Q: What surface does this nanobody cover on its target, a DUF433 domain-containing protein from Cyanophyceae?

Target sequence: MSRTQVSTEHISINPEIRFGKPCITGTRIAVIDIVNCYLNLSESLEDIAKDYNLSLASVHAAMAYYYDHREELEIRRAEGEAFAQDFAKNNPSLLQEKLRNLKGE

Starting nanobody: EVQLVESGGGVVQPGGSLRLSCAASGSTSNTLMMAWYRQAPGKQRELVALIIFDGRIRSADSVKGRFTISRVNAKDTVYLQMNSLRPEDTALYYCYMNVDVPFGNAGYWGQGTLVTVSS

Here is the predicted structure of the unmutated complex.
Amino acid sequence: MSRTQVSTEHISINPEIRFGKPCITGTRIAVIDIVNCYLNLSESLEDIAKDYNLSLASVHAAMAYYYDHREELEIRRAEGEAFAQDFAKNNPSLLQEKLRNLKGE
Amino acid sequence: EVQLVESGGGVVQPGGSLRLSCAASGSTSNTLMMAWYRQAPGKQRELVALIIFDGRIRSADSVKGRFTISRVNAKDTVYLQMNSLRPEDTALYYCYMNVDVPFGNAGYWGQGTLVTVSS
């Protein structure tokens, strides 16, 4: 019983789903989606589970996965925000109003 | 390059109705979710209703039965039908959109449209 833990399969990666992002198994709901709702939009994990029709276990597994891979996922989140050109801080050269890639980057 | 434009706000008496709309420009079909949030003076921004483009919709308990979110097919446009409006619904209503991008997701906020419910 204590050998193979059940439910280590809450999170899976499929290269054809969501650009290969970690997702709740069997869905297109990525870990980063849940993190955004929780950390940026200040929704409770219980409400997130209801919103996405997910078990509370899966939502907590997503947060656990995030904290276990936080550096990687935060780098990817920052790259996505820079790509989307809607921010904020720092040096989003991509964001100069679609100045595109600066010439000669 | 994605811009969200809300419209449909205004002044209405209690019991009245309004329909808010939010249109995204420059977006693709990678939209994951759209939502309406509101912020009343002195309060935190709160979710009003959301639509997940895999099919689920949800409204906050405070507006359940009175507000309905809907989406226009093939476009990133969302509506909020607001019925039986009450003074406590007075707020700046914001459209939010989240899209899938290669390395993460991206969230966009509109500028907001004001709804005032007053007798």

A: It covers several helices and adjoining loops, a mix of charged and nonpolar patches. CDR3 reaches the target's Arg18 to Lys21 loop and the helix around Gly80, while CDR2 lies near the target's Asp51 and Tyr52. Numbering runs sequentially along each chain, without an antibody scheme. All structures and binding changes here are computed, with no measurement to confirm them.

Q: What does mutating the nanobody's glycine 104 to threonine, in CDR3, do?

A: It is predicted to boost binding. The backbone hydrogen bond to the target's Lys21 stays, and the new side chain rests against the target's Arg77 and Gly80, probably filling space that glycine leaves empty. Thr104 is carried forward.

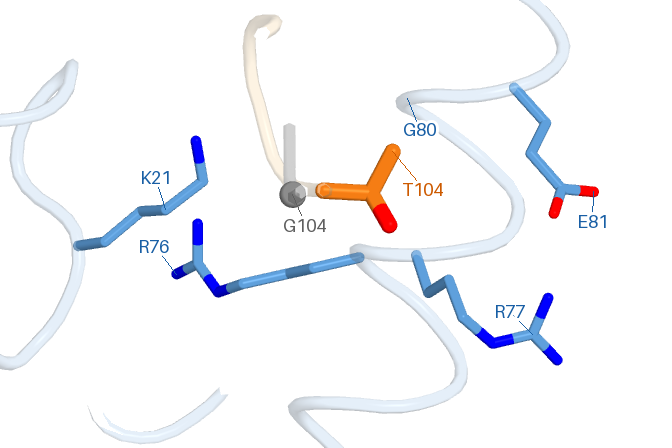
Glycine 104 to threonine near the target's Lys21, Arg77 and Gly80, with the old side chain gray, the new one orange and target residues blue. These views use one predicted model apiece and draw its polar contacts as dashes; the text follows the consensus of the predictions, so the two can differ.

Q: What about leucine 32 to isoleucine, phenylalanine 53 to serine, tyrosine 96 to asparagine and glycine 107 to alanine together?

A: This design scores below the best design so far and is dropped. Ile32 in CDR1 still meets the target's Arg18, but Ser53 in CDR2 loses a faint touch on its Ile29. In CDR3, Ala107 makes no lasting contact, and Asn96 gives up tyrosine's hydrogen bond to the target's Asn36 and packing on Leu41. That loss is a plausible cause, but the mutations come together and the nanobody also shifts position.

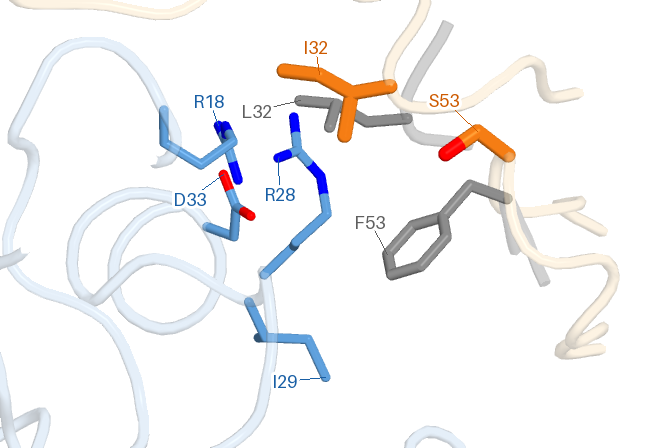
Leucine 32 to isoleucine and phenylalanine 53 to serine, with the target's Arg18, Arg28 and Ile29.

Q: And alanine 106 to isoleucine, in CDR3?

A: Predicted binding improves, so Ile106 stays. Alanine has no stable contact, whereas isoleucine just reaches the target's Glu81 and Ala84. Extra nonpolar bulk against this helix may help, though such light contacts explain little.

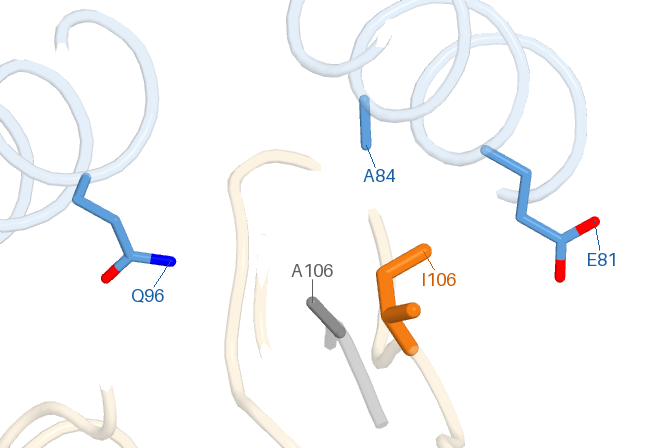
Alanine 106 to isoleucine beside the target's Glu81 and Ala84.

Q: How does methionine 33 to arginine, in CDR1, fare?

A: It scores above the best design so far and is kept. Methionine only grazes the target's Leu41. Arginine forms salt bridges with the target's Glu43 and Asp51 and a hydrogen bond to its Tyr52. A long, positive side chain appears to suit this acidic patch, even though the nanobody's Arg58 loses salt bridges.

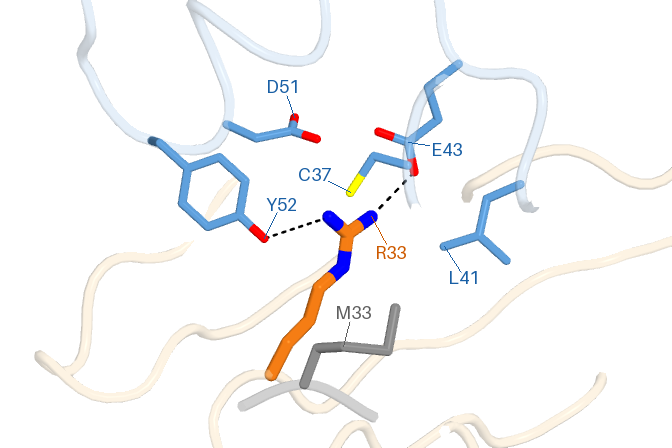
Methionine 33 to arginine among the target's Leu41, Glu43, Asp51 and Tyr52.

Q: What happens with asparagine 105 to tyrosine, in CDR3?

A: The mutation is predicted to diminish binding, so Asn105 remains. Tyrosine trades a hydrogen bond to the target's Asp33 for packing on its Ile32 and Asn36 and hydrogen bonds to Asn36 and Asn40. The nanobody shifts as well, suggesting that the ring fits only by disturbing the wider interface.

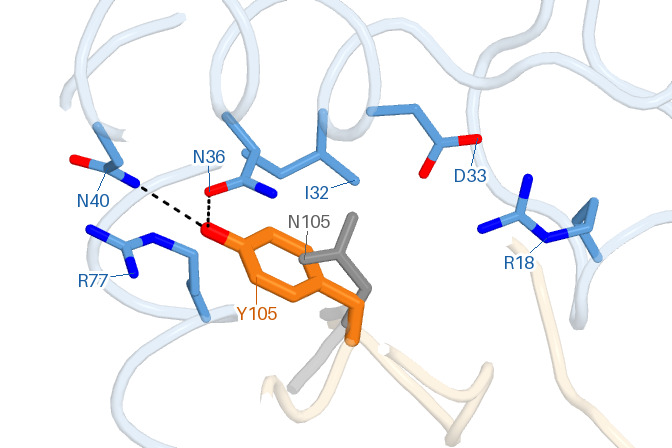
Asparagine 105 to tyrosine, with the target's Ile32, Asp33, Asn36 and Asn40.

Q: Suppose asparagine 30 to glycine and threonine 31 to isoleucine in CDR1 join asparagine 98 to glutamate and glycine 107 to serine in CDR3?

A: The set is predicted to boost binding and is carried forward whole. Positions 30 and 31 stay clear of the target. Glu98 turns a light touch on the target's Asn36 into a hydrogen bond, though it lies near the similarly charged Asp33, and Ser107 brushes Asn36 too. The nanobody's Asn105 gains hydrogen bonds to the target's Arg18 and Lys21, while Arg33 loses its salt bridge to the target's Asp51. No single mutation can be credited.

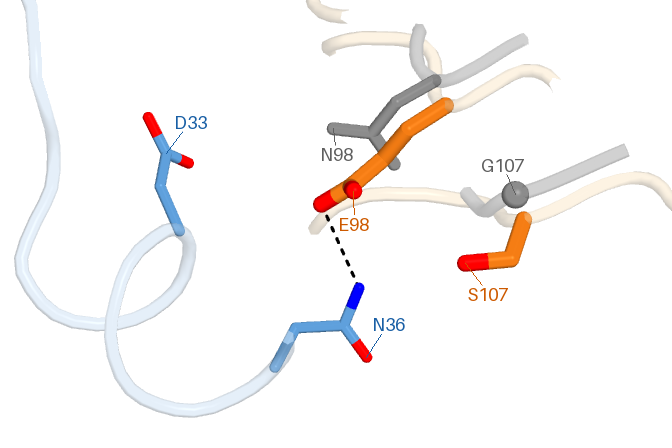
Asparagine 98 to glutamate and glycine 107 to serine near the target's Asp33 and Asn36.

Q: What of isoleucine 52 to threonine in CDR2, with aspartate 100 to glutamate, proline 102 to arginine and threonine 104 to glycine in CDR3?

A: This design scores far below the best design so far and is discarded. Thr52 still meets the target's Tyr52, and Glu100 preserves the salt bridges to its Arg18 and Lys21. Arg102 gains a backbone hydrogen bond to the target's Lys21 but lacks proline's contact with Phe83. Gly104 loses its own bond to Lys21 and the packing on the target's Arg77 and Gly80. Undoing the earlier threonine gain probably contributes, and removing proline may loosen the loop.

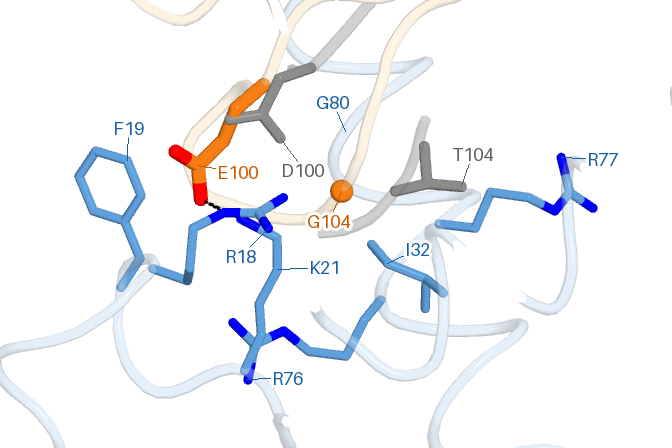
Aspartate 100 to glutamate and threonine 104 to glycine, with the target's Arg18, Lys21, Arg77 and Gly80.

Q: Does isoleucine 57 to threonine, in CDR2, matter?

A: Predicted binding is essentially unchanged, and Ile57 stays. Neither side chain holds a contact with the target, which may explain the indifference.

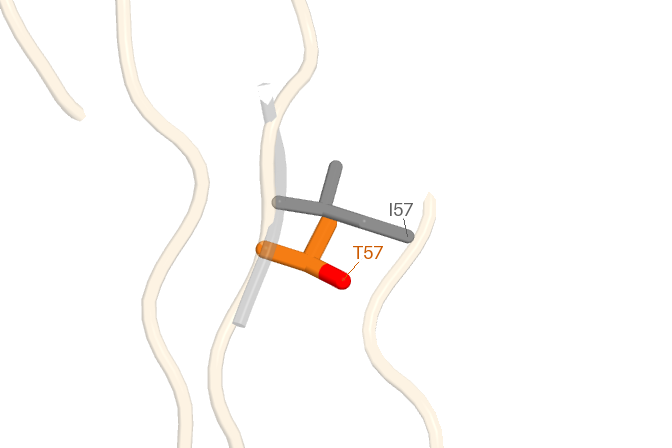
Isoleucine 57 to threonine, with no target residue close enough to draw.

Q: And threonine 104 to tyrosine?

A: It scores about level with the best design so far, so Thr104 is retained. Tyrosine keeps threonine's contacts and adds the target's Glu81, while the nanobody's Phe103 loses the target's Glu79. The site seems to reward having a side chain, with no further return on bulk.

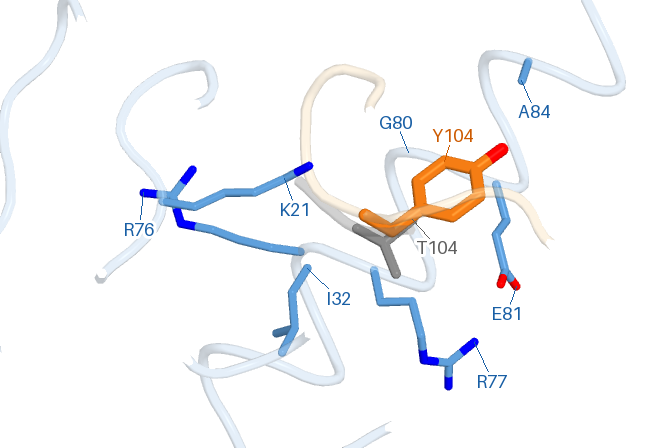
Threonine 104 to tyrosine beside the target's Lys21, Arg77, Gly80 and Glu81.

Q: How about arginine 58 to serine in CDR2, plus phenylalanine 103 to leucine, isoleucine 106 to leucine and serine 107 to asparagine in CDR3?

A: Together they are predicted to boost binding, and all are kept. Ser58 replaces a salt bridge to the target's Asp51 with a hydrogen bond and leaves Asp47. Leu103 covers the target's Arg76, Glu79 and Gly80, as phenylalanine does. Leu106 settles on the target's Ala84 instead of Glu81, a sensible nonpolar pairing, and Asn107 still only skims its Asn36. Their separate shares are unknown.

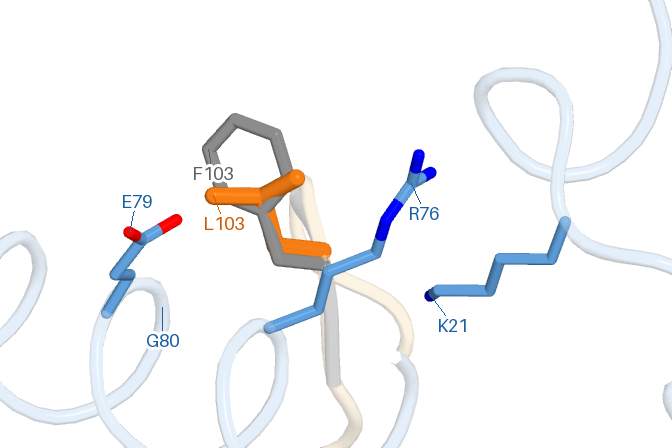
Phenylalanine 103 to leucine against the target's Arg76, Glu79 and Gly80.

Q: Within CDR3, what follows from glutamate 98 to asparagine, valine 101 to threonine, threonine 104 to glycine and asparagine 107 to serine?

A: Predicted binding diminishes, and the set is dropped. Asn98 loses the hydrogen bond to the target's Asn36, while Thr101 and Ser107 behave like the residues they replace. Gly104 again gives up the target's Arg77 and Gly80 and the bond to Lys21, and neighboring Leu103 slips off the target's Arg76 and Glu79. Glycine is a likely contributor, given the earlier single mutation there.

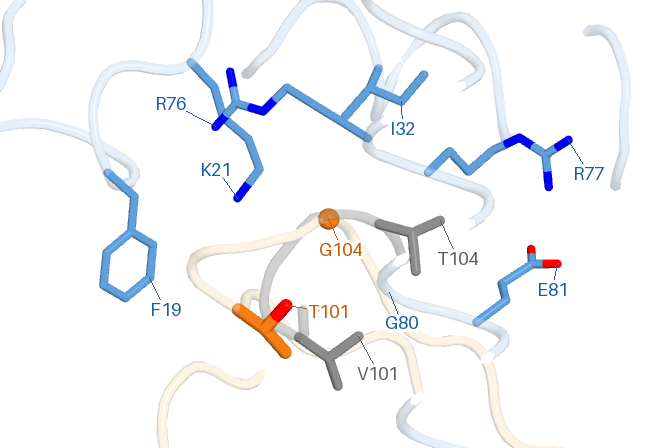
Threonine 104 to glycine and valine 101 to threonine, with the target's Lys21, Arg77 and Gly80.

Q: What does glutamate 98 to asparagine do alone?

A: It makes no appreciable difference to predicted binding, so Glu98 stays. The hydrogen bond to the target's Asn36 goes, but so does the negative charge beside its Asp33. The effects may cancel.

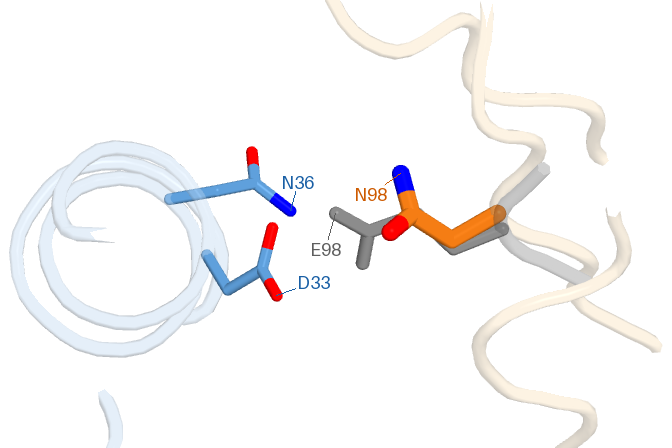
Glutamate 98 to asparagine near the target's Asp33 and Asn36.

Q: And asparagine 107 to serine alone?

A: The design scores about the same, and Asn107 remains. Either residue only brushes the target's Asn36. With positions 98 and 107 each neutral, their combined design probably suffers from Gly104, Thr101 or an interplay of mutations.

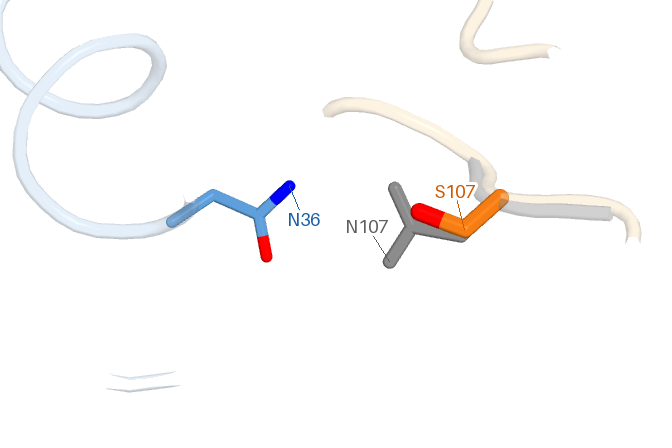
Asparagine 107 to serine beside the target's Asn36.

Q: What about valine 101 to isoleucine?

A: Predicted binding holds steady, and Val101 is retained. Both residues hydrogen bond to the target's Lys21 through the backbone, which a slightly larger side chain need not affect.

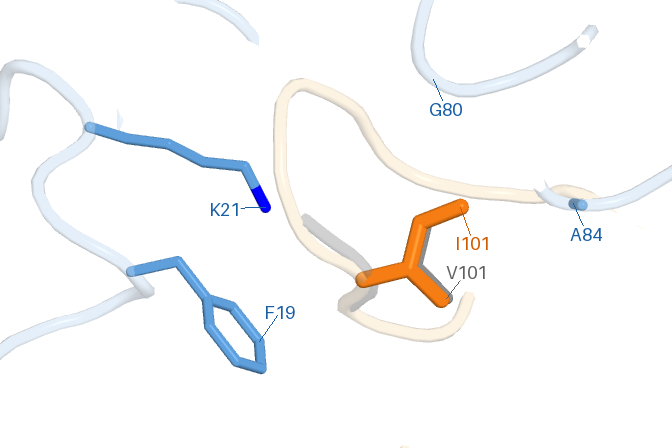
Valine 101 to isoleucine near the target's Phe19 and Lys21.

Q: How does arginine 33 to histidine compare?

A: It scores below the best design so far, so Arg33 stays. Histidine keeps the hydrogen bond to the target's Tyr52 but loses the salt bridge to Glu43. Shorter and mostly uncharged, it probably cannot satisfy that acid as arginine does.

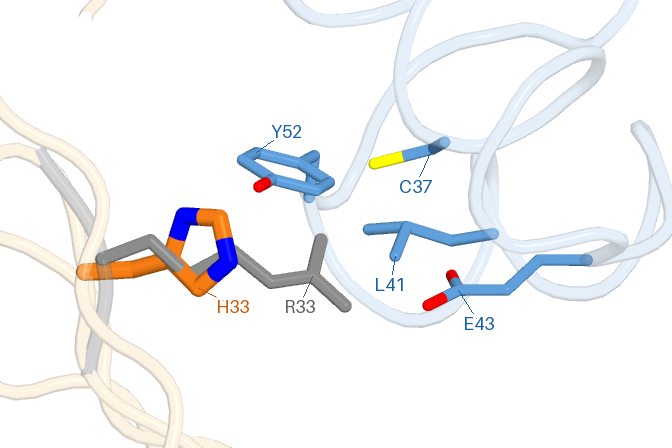
Arginine 33 to histidine, with the target's Glu43 and Tyr52.

Q: And leucine 106 to lysine?

A: Lysine is predicted to diminish binding and is not adopted. Leucine's packing on the target's Ala84 disappears, and no salt bridge forms with its nearby Glu81. This spot seems to prefer nonpolar bulk to a flexible, charged chain.

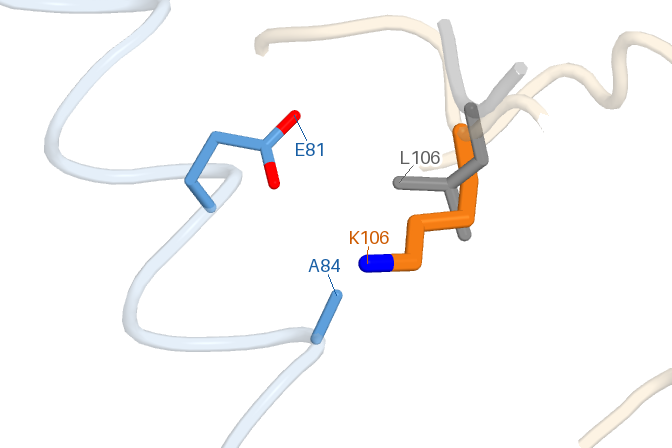
Leucine 106 to lysine near the target's Glu81 and Ala84.

Q: What comes of arginine 33 to methionine, leucine 103 to phenylalanine, threonine 104 to glycine and leucine 106 to alanine?

A: The design scores far below the best design so far and is set aside. Met33 loses the salt bridge to the target's Glu43 and the hydrogen bond to its Tyr52. Along the target's helix, Phe103 holds only Glu79, Gly104 leaves Arg77 and Gly80 despite keeping the Lys21 bond, and Ala106 scarcely reaches Ala84. Weakening both patches at once plausibly explains the large drop.

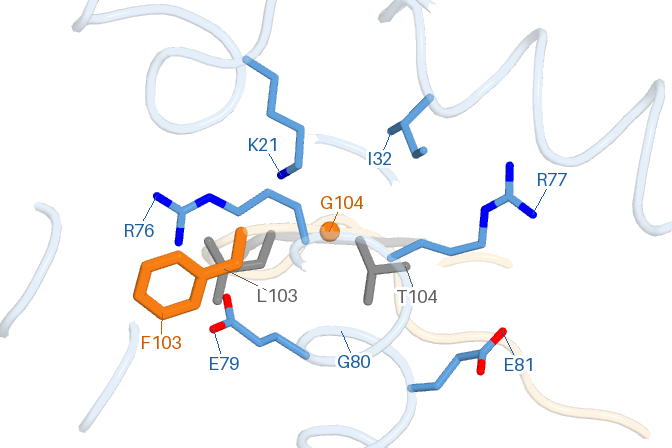
Leucine 103 to phenylalanine and threonine 104 to glycine, with the target's Lys21, Arg77, Glu79 and Gly80.

Q: Which design is best overall?

A: The one that introduces Ser58, Leu103, Leu106 and Asn107 on top of the earlier gains. It scores far above the starting nanobody, with a confidently predicted interface.

Final sequence: EVQLVESGGGVVQPGGSLRLSCAASGSTSGILRMAWYRQAPGKQRELVALIIFDGRISSADSVKGRFTISRVNAKDTVYLQMNSLRPEDTALYYCYMEVDVPLTNLNYWGQGTLVTVSS

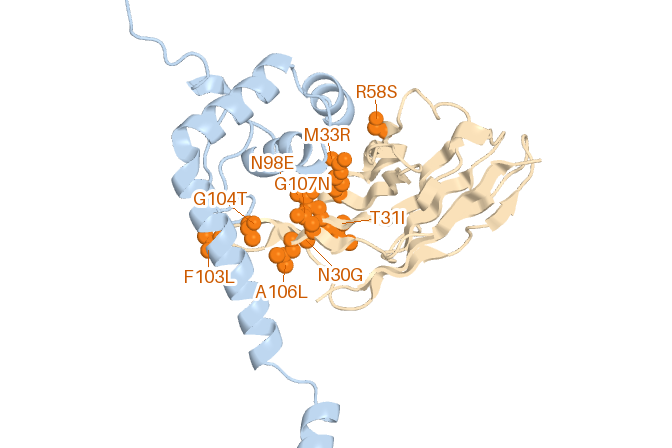
The final complex, with the target pale blue, the nanobody pale orange and side chains that differ from the start as orange spheres.

Q: What does this target want from a binder?

A: The predictions most clearly favor arginine at nanobody position 33, facing the target's Glu43 and Tyr52; a side chain such as threonine or tyrosine at 104, against its Arg77 and Gly80; and leucine or isoleucine at 106, near its Ala84. Compact, polar Asn105 is preferred to tyrosine beside the target's Asp33.

The modelled interface also uses Asp100 against the target's Arg18 and Lys21, Pro102 on its Phe19, Leu103 along its helix and Tyr96 at its Asn36 and Leu41, though none is varied alone. Positions 57, 98, 101 and 107 tolerate the single mutations tried. The predictions argue against methionine or histidine at 33, glycine at 104, tyrosine at 105, and alanine or lysine at 106.